# Fitting a minibinder to a putative zona occludens toxin

A binding site that mixes a β-strand, greasy side chains and charged groups poses a chemical problem. A partner has to cover the oily parts while replacing the hydrogen bonds that buried polar groups once made with water. Here an 86-residue minibinder faces such a site on a putative zona occludens toxin from Pseudomonadota.

Target sequence: MAIKYHHGAPGSFKTSGAIADDLPKAVKAGRLVITNIRGISPLRVRDVFRKVHKIEAPESFHIEVFNDENPEDYEKLRRFYHWAPKGAMFFFDEVYNLWDPDQKEFSELDYPGGREAAERDGREPTLRSAFAKHRHYNWDFIIAAQNMCAGSAET

Starting binder: MTVKERLLEYLEKSGRSTVTVSDLIDLYESDEDVYEIDNIEELYDVLESGNFKEKVKKMSDDDVEDLMFILKRGLGYSGNDIIDLN

In silico complex, binder last:
């Protein structure tokens, strides 16, 4: 699985669908989860998994929760491909807040030192290349977003 | 009409050698369903390797929908980005 989108009208509980359908896969596989989804607690997830699925999550399973209302977390999350370990599984909520399609360009997010530095460090130089080549890093993305047209025509 | 049909109709009428992402993003209508895309690198290659119109003609409707979804959701593309049709 590479990129999976949960989208629809506001209030359609896309985040609950991503949690119900896809988070158990990450738990069972013992993956590092990186997310901005609110209300997720590693302990609560392990407890629910134990009670619902009747097995203990692997000790390797871990969740890093980012608060994208915090400017430091927001900027770090937008630059996930600079720092995220191979094998991470990402659960992005409100993806338009992270990467606005109406933005003129994303070069502000380029890897520090450019392409040469990225190649030396084993990283992707741009946001575009990070999404394009996510399989090279064993990254999977579960994305929840409202069904809003960025840059829609007013005609 | 399918997204593929809308895209090909637009590209045929344009007569241009390039288009911007902004030219294309309204051709795709968002829906409420889950999308699962497992050929991302191939889709990005279609967008960046030229011959876009000819490549789109050979793609399935589902792959074209996924490609348009990538552009509309800003997964590394902005409205100013240029796509070579030839």
């Amino acid at each position: 699985m590479a990129i999976k989108y949960h989208h629809g009208a506001p209030g359609s509980f896309k985040t609950s669908g991503a949690i119900a359908d896809d988070l158990p896969k990450a738990v069972k596989a013992g993956r590092l989860v990186i997310t901005n989804i609110r209300g997720i607690s590693p302990l609560r997830v392990r407890d629910v998994f134990r009670k619902v699925h009747k097995i203990e999550a692997p000790e390797s399973f871990h969740i890093e929760v980012f608060n994208d209302e915090n400017p430091e977390d927001y900027e770090k999350l937008r630059r996930f491909y600079h720092w995220a370990p191979k094998g991470a599984m990402f659960f992005f909520d409100e993806v338009y807040n992270l990467w606005d399609p109406d933005q003129k360009e994303f070069s502000e997010l380029d890897y520090p030192g450019g392409r040469e530095a990225a190649e030396r460090d084993g990283r992707e130089p741009t946001l575009r290349s990070a999404f394009a080549k996510h399989r090279h890093y064993n990254w999977d993305f579960i994305i929840a977003a409202q069904n809003m047209c960025a840059g829609s025509a007013e005609t | 009409m399918t997204v593929k049909e809308r895209l090909l109709e637009y590209l045929e009428k344009s007569g241009r050698s390039t288009v911007t992402v902004s030219d294309l993003i309204d051709l795709y209508e968002s829906d409420e369903d889950v999308y699962e895309i497992d050929n991302i690198e191939e889709l990005y290659d279609v967008l960046e390797s030229g011959n876009f119109k000819e490549k789109v003609k050979k793609m399935s409707d589902d792959d074209v929908e996924d490609l348009m979804f990538i552009l509309k959701r800003g997964l590394g593309y902005s409205g100013n980005d240029i796509i070579d049709l030839n």

Every structure, gain, loss and tie below is computed rather than measured. Each round mutates the current lead, the best binder so far.

## Round 1: Ile25Lys/Asp31Glu/Gly74Tyr/Asp81Ser

Binder Asp81 forms a salt bridge with target Arg128. Ile25 and Gly74 only graze the target, and Asp31 has no stable partner. Does this variant improve on the start?

Result: No, it is predicted to be a big step backward. No reliable bound arrangement emerges. Removing the salt bridge or crowding the glycine's loop could be responsible.

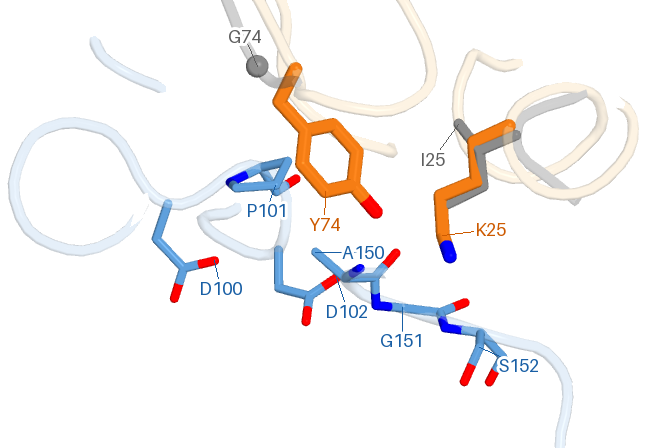
Gly74Tyr and Ile25Lys overlaid on the earlier pose near target Pro101 and Ala150, with old side chains gray, new ones orange and target residues blue. The close-ups each come from a single predicted structure, whose polar contacts are dashed; some don't hold up in repeat predictions, and the text doesn't count them.

## Round 2: Asp31His/Ile37Trp/Gly76Gln/Asn80Gln

The backbones of binder Ile37 and Gly76 hydrogen-bond to target Ile3 and Arg128, respectively. Asn80 rests on target Lys104, while Asp31 lacks a steady contact. Is this a gain or a loss?

Result: A large predicted loss. The binder has no convincing placement, perhaps because bulkier side chains obstruct those close backbone approaches.

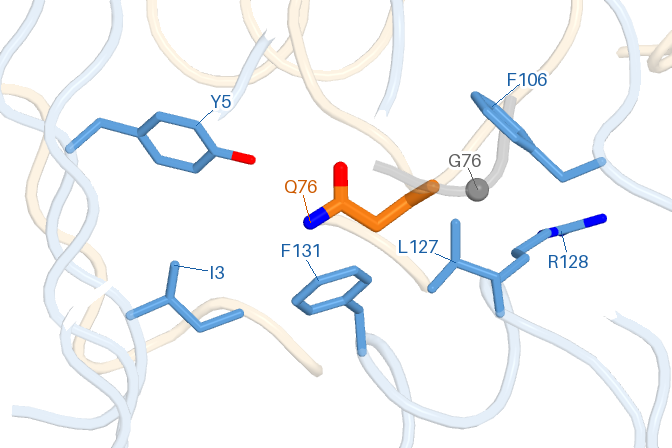
Gly76Gln near target Leu127, Arg128 and Phe131.

## Round 3: Ile25Met/Glu36Ile/Ile37Gln/Glu41Asp

In the binder's strand, Glu36 touches target Met1 and Ile37 pairs with target Ile3. Ile25 and Glu41 make glancing contacts. What is the expected effect?

Result: Binding is expected to diminish. Binder Met25 reaches target Pro101, but the strand pairing slips by one residue: positions 34 and 36 now bond to target Tyr5 and Ile3, replacing 35 and 37. Ile37 may help hold the original alignment.

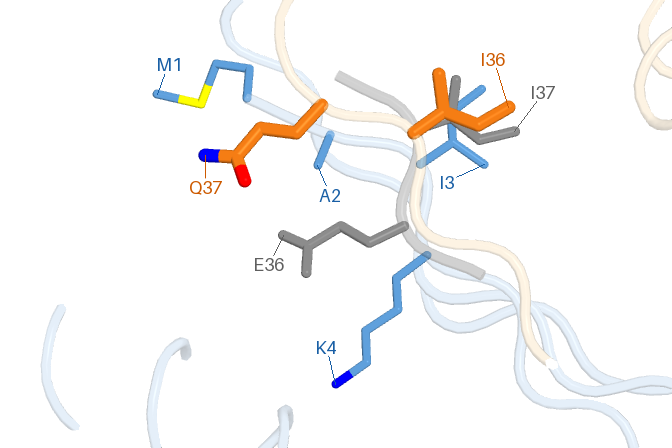
Glu36Ile and Ile37Gln beside target Met1 through Lys4.

## Round 4: Arg73Met/Tyr77Phe

Binder Arg73 lies against target Tyr5 and Tyr96, hydrogen-bonding to the latter and to the target's Met148 backbone. Tyr77 leans on target Arg128. Is this pair an improvement?

Result: Yes, a predicted improvement, and it becomes the current lead. Met73 keeps the target Tyr5 contact without those hydrogen bonds, and Phe77 stays on target Arg128. Binder Leu75 adds contacts with target Ile3 and Ile143. A less polar surface may suit this greasy patch, though neither mutation can be credited alone.

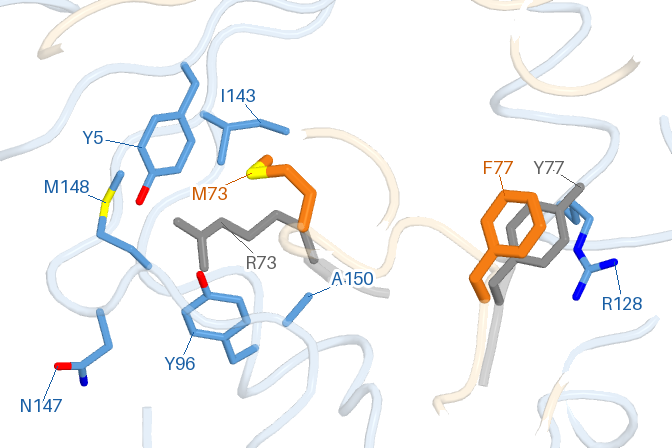
Arg73Met and Tyr77Phe with target Tyr5, Tyr96 and Arg128.

## Round 5: Phe69Leu

Phe69, in a binder helix, sits against target Tyr5. Would leucine be a gain or a loss?

Result: A predicted gain, and it is carried forward. Leu69 still meets target Tyr5, while binder Leu75 loses touch with target Ile3. The contacts do not explain the benefit.

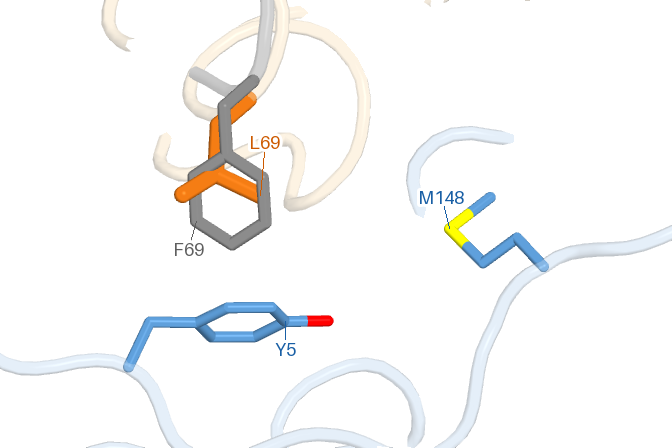
Phe69Leu beside target Tyr5 and Met148.

## Round 6: Leu75Phe/Ser78Ala

In a binder loop, Leu75 nestles against target Phe131 and Ile143, and Ser78 hydrogen-bonds to the backbone of target Gln103 and Lys104. How should binding respond?

Result: It is expected to weaken sharply. Phe75 adds target Ile3 and Ala78 touches target Lys104 through Phe106, but the serine's hydrogen bonds vanish. Extra packing may be poor compensation, or the ring may fit awkwardly.

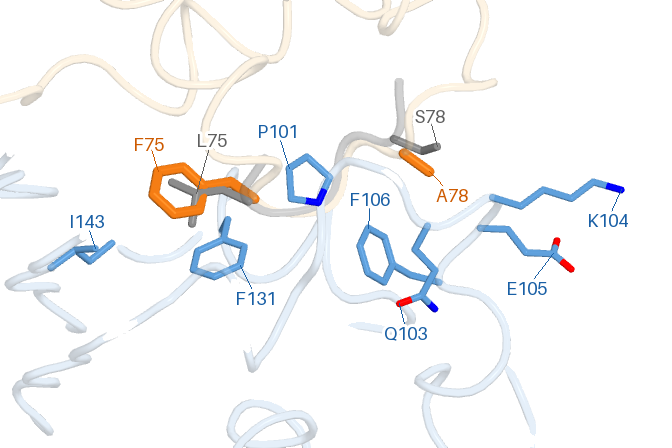
Leu75Phe and Ser78Ala near target Gln103, Lys104, Phe131 and Ile143.

## Round 7: Ile37Glu/Leu75Gln

Binder Ile37 pairs with target Ile3, and Leu75 contacts target Phe131 and Ile143. Do polar replacements improve on the current lead?

Result: No, the prediction is a major setback, with no dependable complex. Burying polar groups among hydrophobic ones probably costs too much hydration.

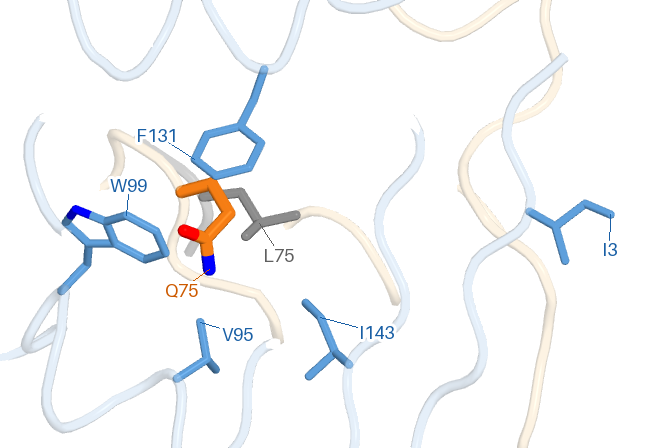
Leu75Gln among target Ile3, Trp99, Phe131 and Ile143.

## Round 8: Ser30Pro/Glu32Ser/Tyr35Gln/Asp81Glu

Binder Ser30 and the Glu32 backbone hydrogen-bond to target His7. Tyr35 lies against target Tyr5 and His7, and Asp81 pairs with target Arg128. Gain or loss?

Result: A predicted loss. Glu81 retains the salt bridge and Gln35 the backbone pairing, but the tyrosine's packing and those hydrogen bonds to target His7 disappear. That may loosen this end of the strand.

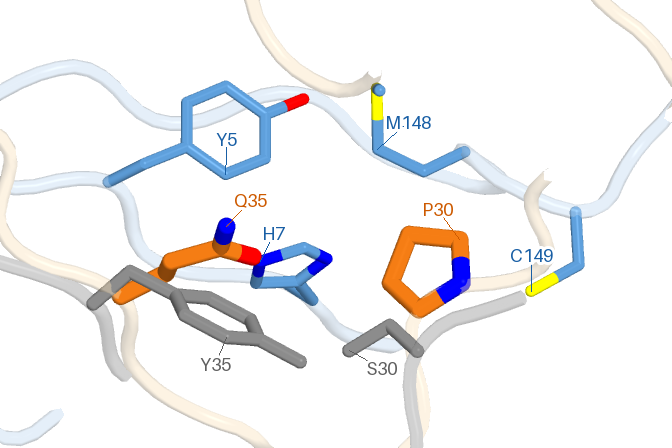
Tyr35Gln and Ser30Pro near target Tyr5 and His7.

## Round 9: Ser78Trp

Binder Ser78 offers its hydroxyl to the backbone of target Gln103 and Lys104. What is tryptophan expected to do?

Result: It is expected to diminish binding greatly. The ring reaches target Trp99, Phe106 and Leu127, among others, but the serine's bonds are gone. As with alanine, added contact seems unable to replace a small, well-placed hydroxyl.

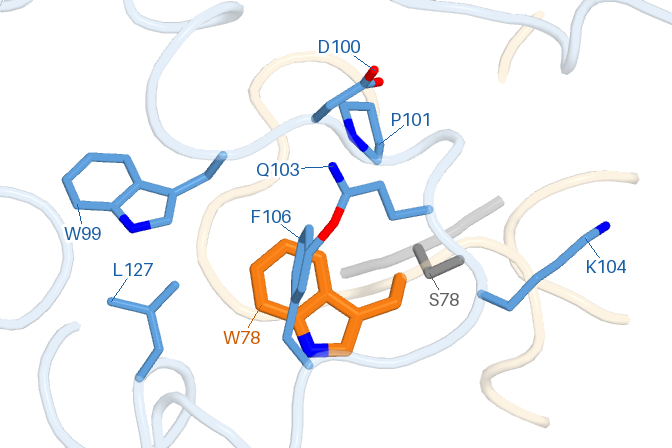
Ser78Trp with target Trp99, Gln103, Lys104 and Phe106.

## Round 10: Asp33Ser/Asp38Glu/Leu75Ala/Phe77Tyr

The backbones of binder Asp33 and Asp38 bond to target His7 and Arg135, respectively. Leu75 touches target Phe131 and Ile143, and Phe77 meets target Arg128. Is this variant an improvement?

Result: No, it is a long step backward in predicted binding. Ser33 and Tyr77 preserve their contacts, but Glu38 loses its bond and Ala75 no longer reaches target Ile143. An underfilled hydrophobic patch is one plausible cause.

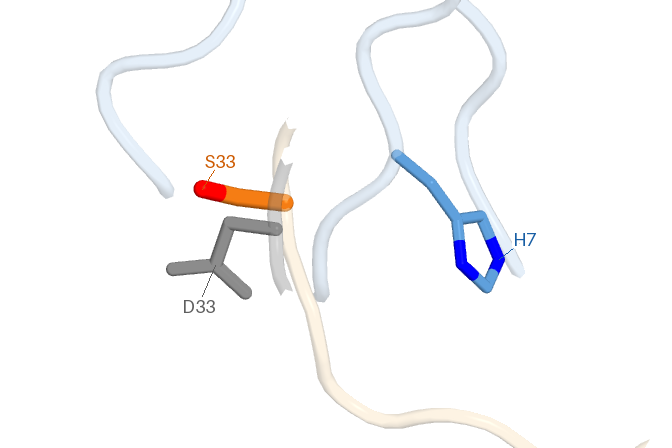
Asp33Ser beside target His7.

## Round 11: Phe77Glu

Binder Phe77 rests against the positively charged target Arg128. Would a negative side chain be a gain or a loss?

Result: A heavy predicted loss, even though Glu77 forms a salt bridge with that arginine. Binder Glu48 and Asp81 already supply negative charge here, so another acid may repel them while sacrificing the ring's broad contact.

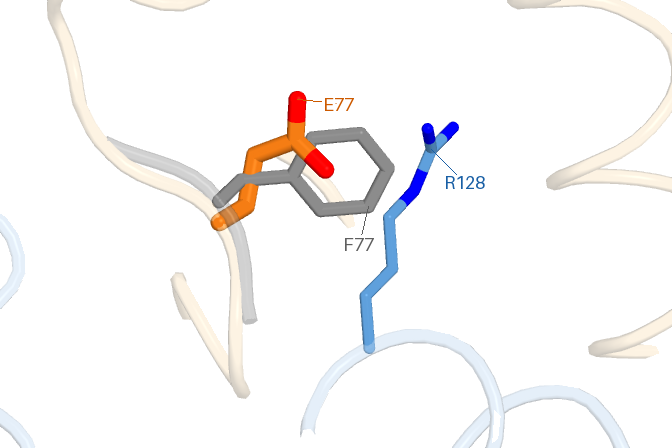
Phe77Glu beside target Arg128.

## Round 12: Val34Thr/Tyr35Gln/Ile40Ala/Gly79Leu

Binder Val34 contacts target Lys4 and His6, while Tyr35 meets target Tyr5 and His7. Ile40 touches target Ile3 and His134, and Gly79 shares a backbone hydrogen bond with target Pro101. What is the expected effect?

Result: Binding is expected to strengthen greatly, making this the current lead. Thr34 keeps its neighbors, Gln35 hydrogen-bonds to target His7, Leu79 adds packing against target Pro101, and Ala40 only skims the surface. The new contacts may help, but Tyr35Gln also appears in round 8's loss, so the credit belongs to the combination.

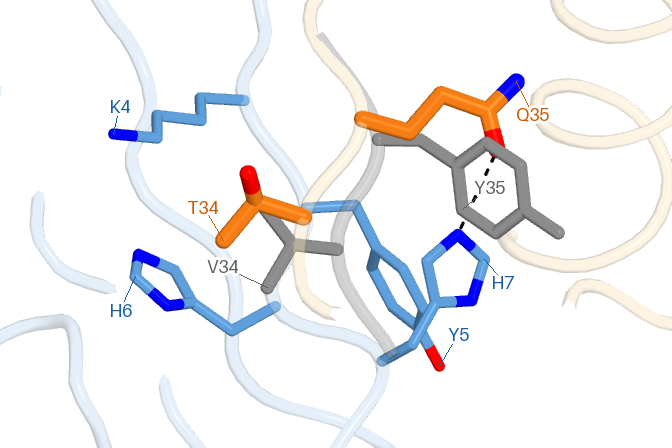
Tyr35Gln and Val34Thr along target Lys4 through His7.

## Round 13: Thr34Ser/Phe77Trp

Binder Thr34 spans target Lys4 and His6, and Phe77 covers target Arg128. Is this pair an improvement?

Result: No, it is predicted to be on par, and the current lead stays. Ser34 keeps only target His6, while Trp77 remains on the arginine. Position 77 appears to tolerate another aromatic ring.

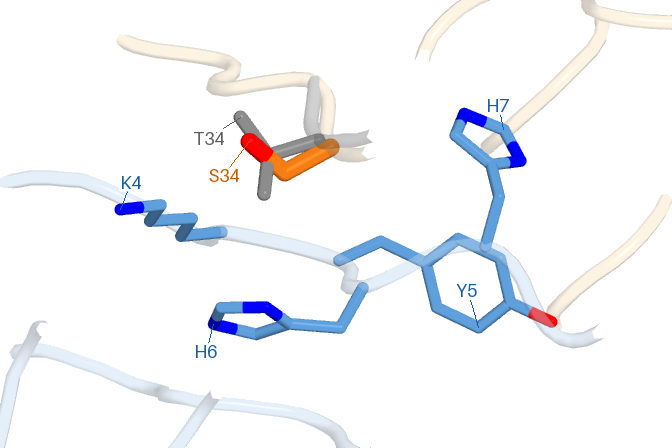
Thr34Ser near target Lys4 and His6.

## Round 14: Ile37Trp/Glu41Ile

Binder Ile37 pairs with target Ile3. Glu41, in a helix, now hydrogen-bonds to target Ala132 and His136 and touches target Lys133. Would replacing both be a gain or a loss?

Result: A large predicted loss, with no trustworthy pose. Tryptophan may be too bulky here, consistent with round 2, although losing the glutamate could also matter.

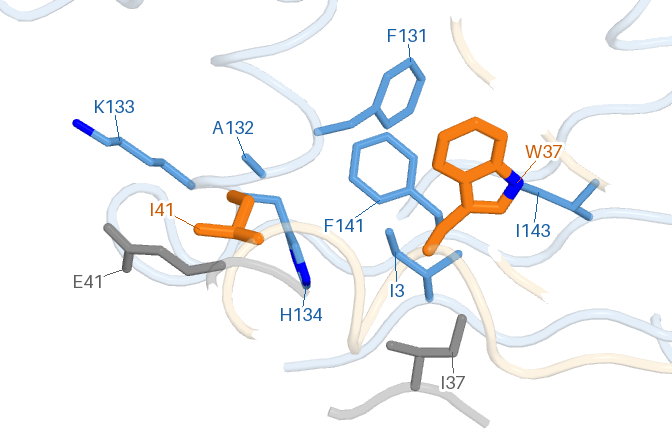
Glu41Ile and Ile37Trp overlaid on the earlier pose near target Ile3, Ala132 and Lys133.

## Round 15: Glu32Asp/Glu36Asp

Binder Glu32 now just brushes target His7, while Glu36 touches target Ala2 and Lys4. What should shortening both acids do?

Result: Essentially no effect is expected, and neither mutation is kept. Asp36 retains target Lys4, and target His7 trades binder Ser30 for binder Tyr28. Side-chain length seems unimportant for these two acids.

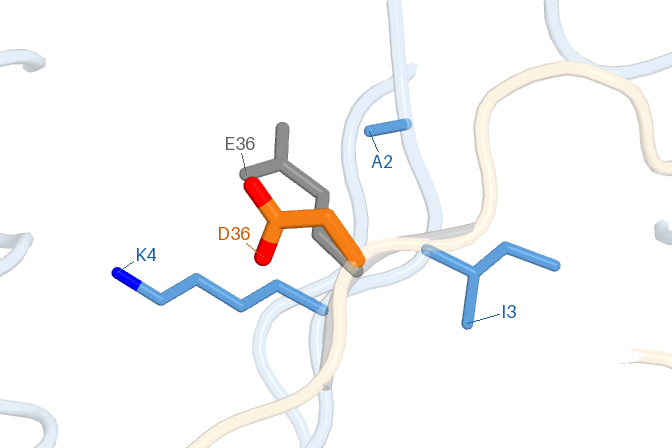
Glu36Asp beside target Ala2, Ile3 and Lys4.

## Round 16: Glu41Leu/Lys72Phe/Met73Gly/Gly76Glu

Binder Glu41 bonds to target Ala132 and His136, and Lys72 contacts target Tyr96 and Met148. Met73 sits among target Ile3, Tyr5 and Ile143, while Gly76 bonds to target Arg128. Does this set beat the current lead?

Result: No, it is predicted to be far worse, and its placement is uncertain. Glycine at 73 removes a hydrophobic side chain and may destabilize the helix, but any of these mutations could contribute.

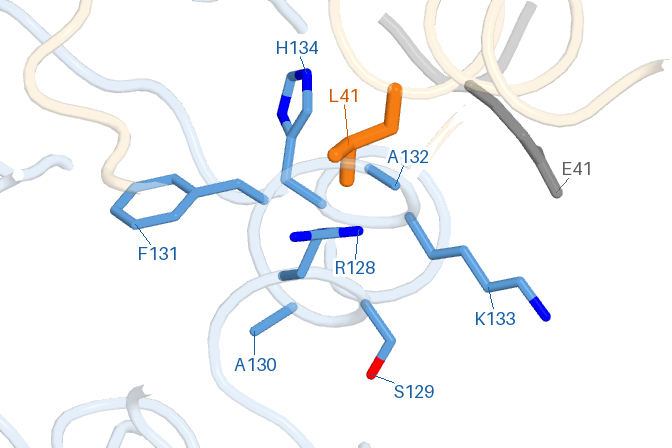
Glu41Leu overlaid on the earlier pose near target Ala132 and Lys133.

## Round 17: Lys72Ile

Binder Lys72 bonds through its backbone to target Tyr96 and leans on target Met148. Is isoleucine a gain or a loss?

Result: Neither, by prediction, so lysine stays. Ile72 preserves both contacts, suggesting that the charge is dispensable.

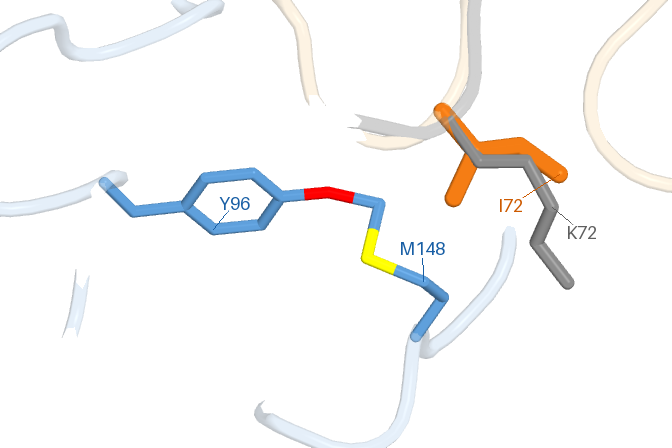
Lys72Ile with target Tyr96 and Met148.

## What this target wants

The best design comes from round 12 and carries Val34Thr/Tyr35Gln/Ile40Ala/Phe69Leu/Arg73Met/Tyr77Phe/Gly79Leu. It is predicted to bind far better than the start, with a confidently modelled interface.

Final binder: MTVKERLLEYLEKSGRSTVTVSDLIDLYESDEDTQEIDNAEELYDVLESGNFKEKVKKMSDDDVEDLMLILKMGLGFSLNDIIDLN

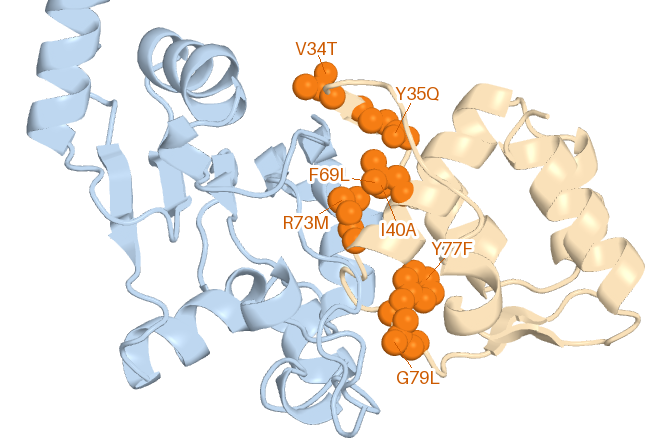
The final complex, with the target pale blue, the binder pale orange and side chains that differ from the start as orange spheres.

The predictions favor a binder strand whose backbone at positions 33, 35 and 37 pairs with target His7, Tyr5 and Ile3. Isoleucine is preferred at 37, although its bulky and polar replacements all come with other mutations.

They also favor medium-sized hydrophobic side chains: binder Leu69 on target Tyr5, with Met73 and Leu75 covering the patch around target Ile3 and Ile143. Target Arg128 is best served by an aromatic ring at binder position 77 and acids at 48 and 81. The target loop from Pro101 to Lys104 suits binder Ser78's hydroxyl, while neighboring Leu79 is favored as part of a set with Thr34, Gln35 and Ala40.

The predictions argue against an acid at 77 or giving up the serine at 78. More tentatively, they discourage replacing binder Glu41, Leu75 or Gly76, each of which changes only in combinations that lose ground.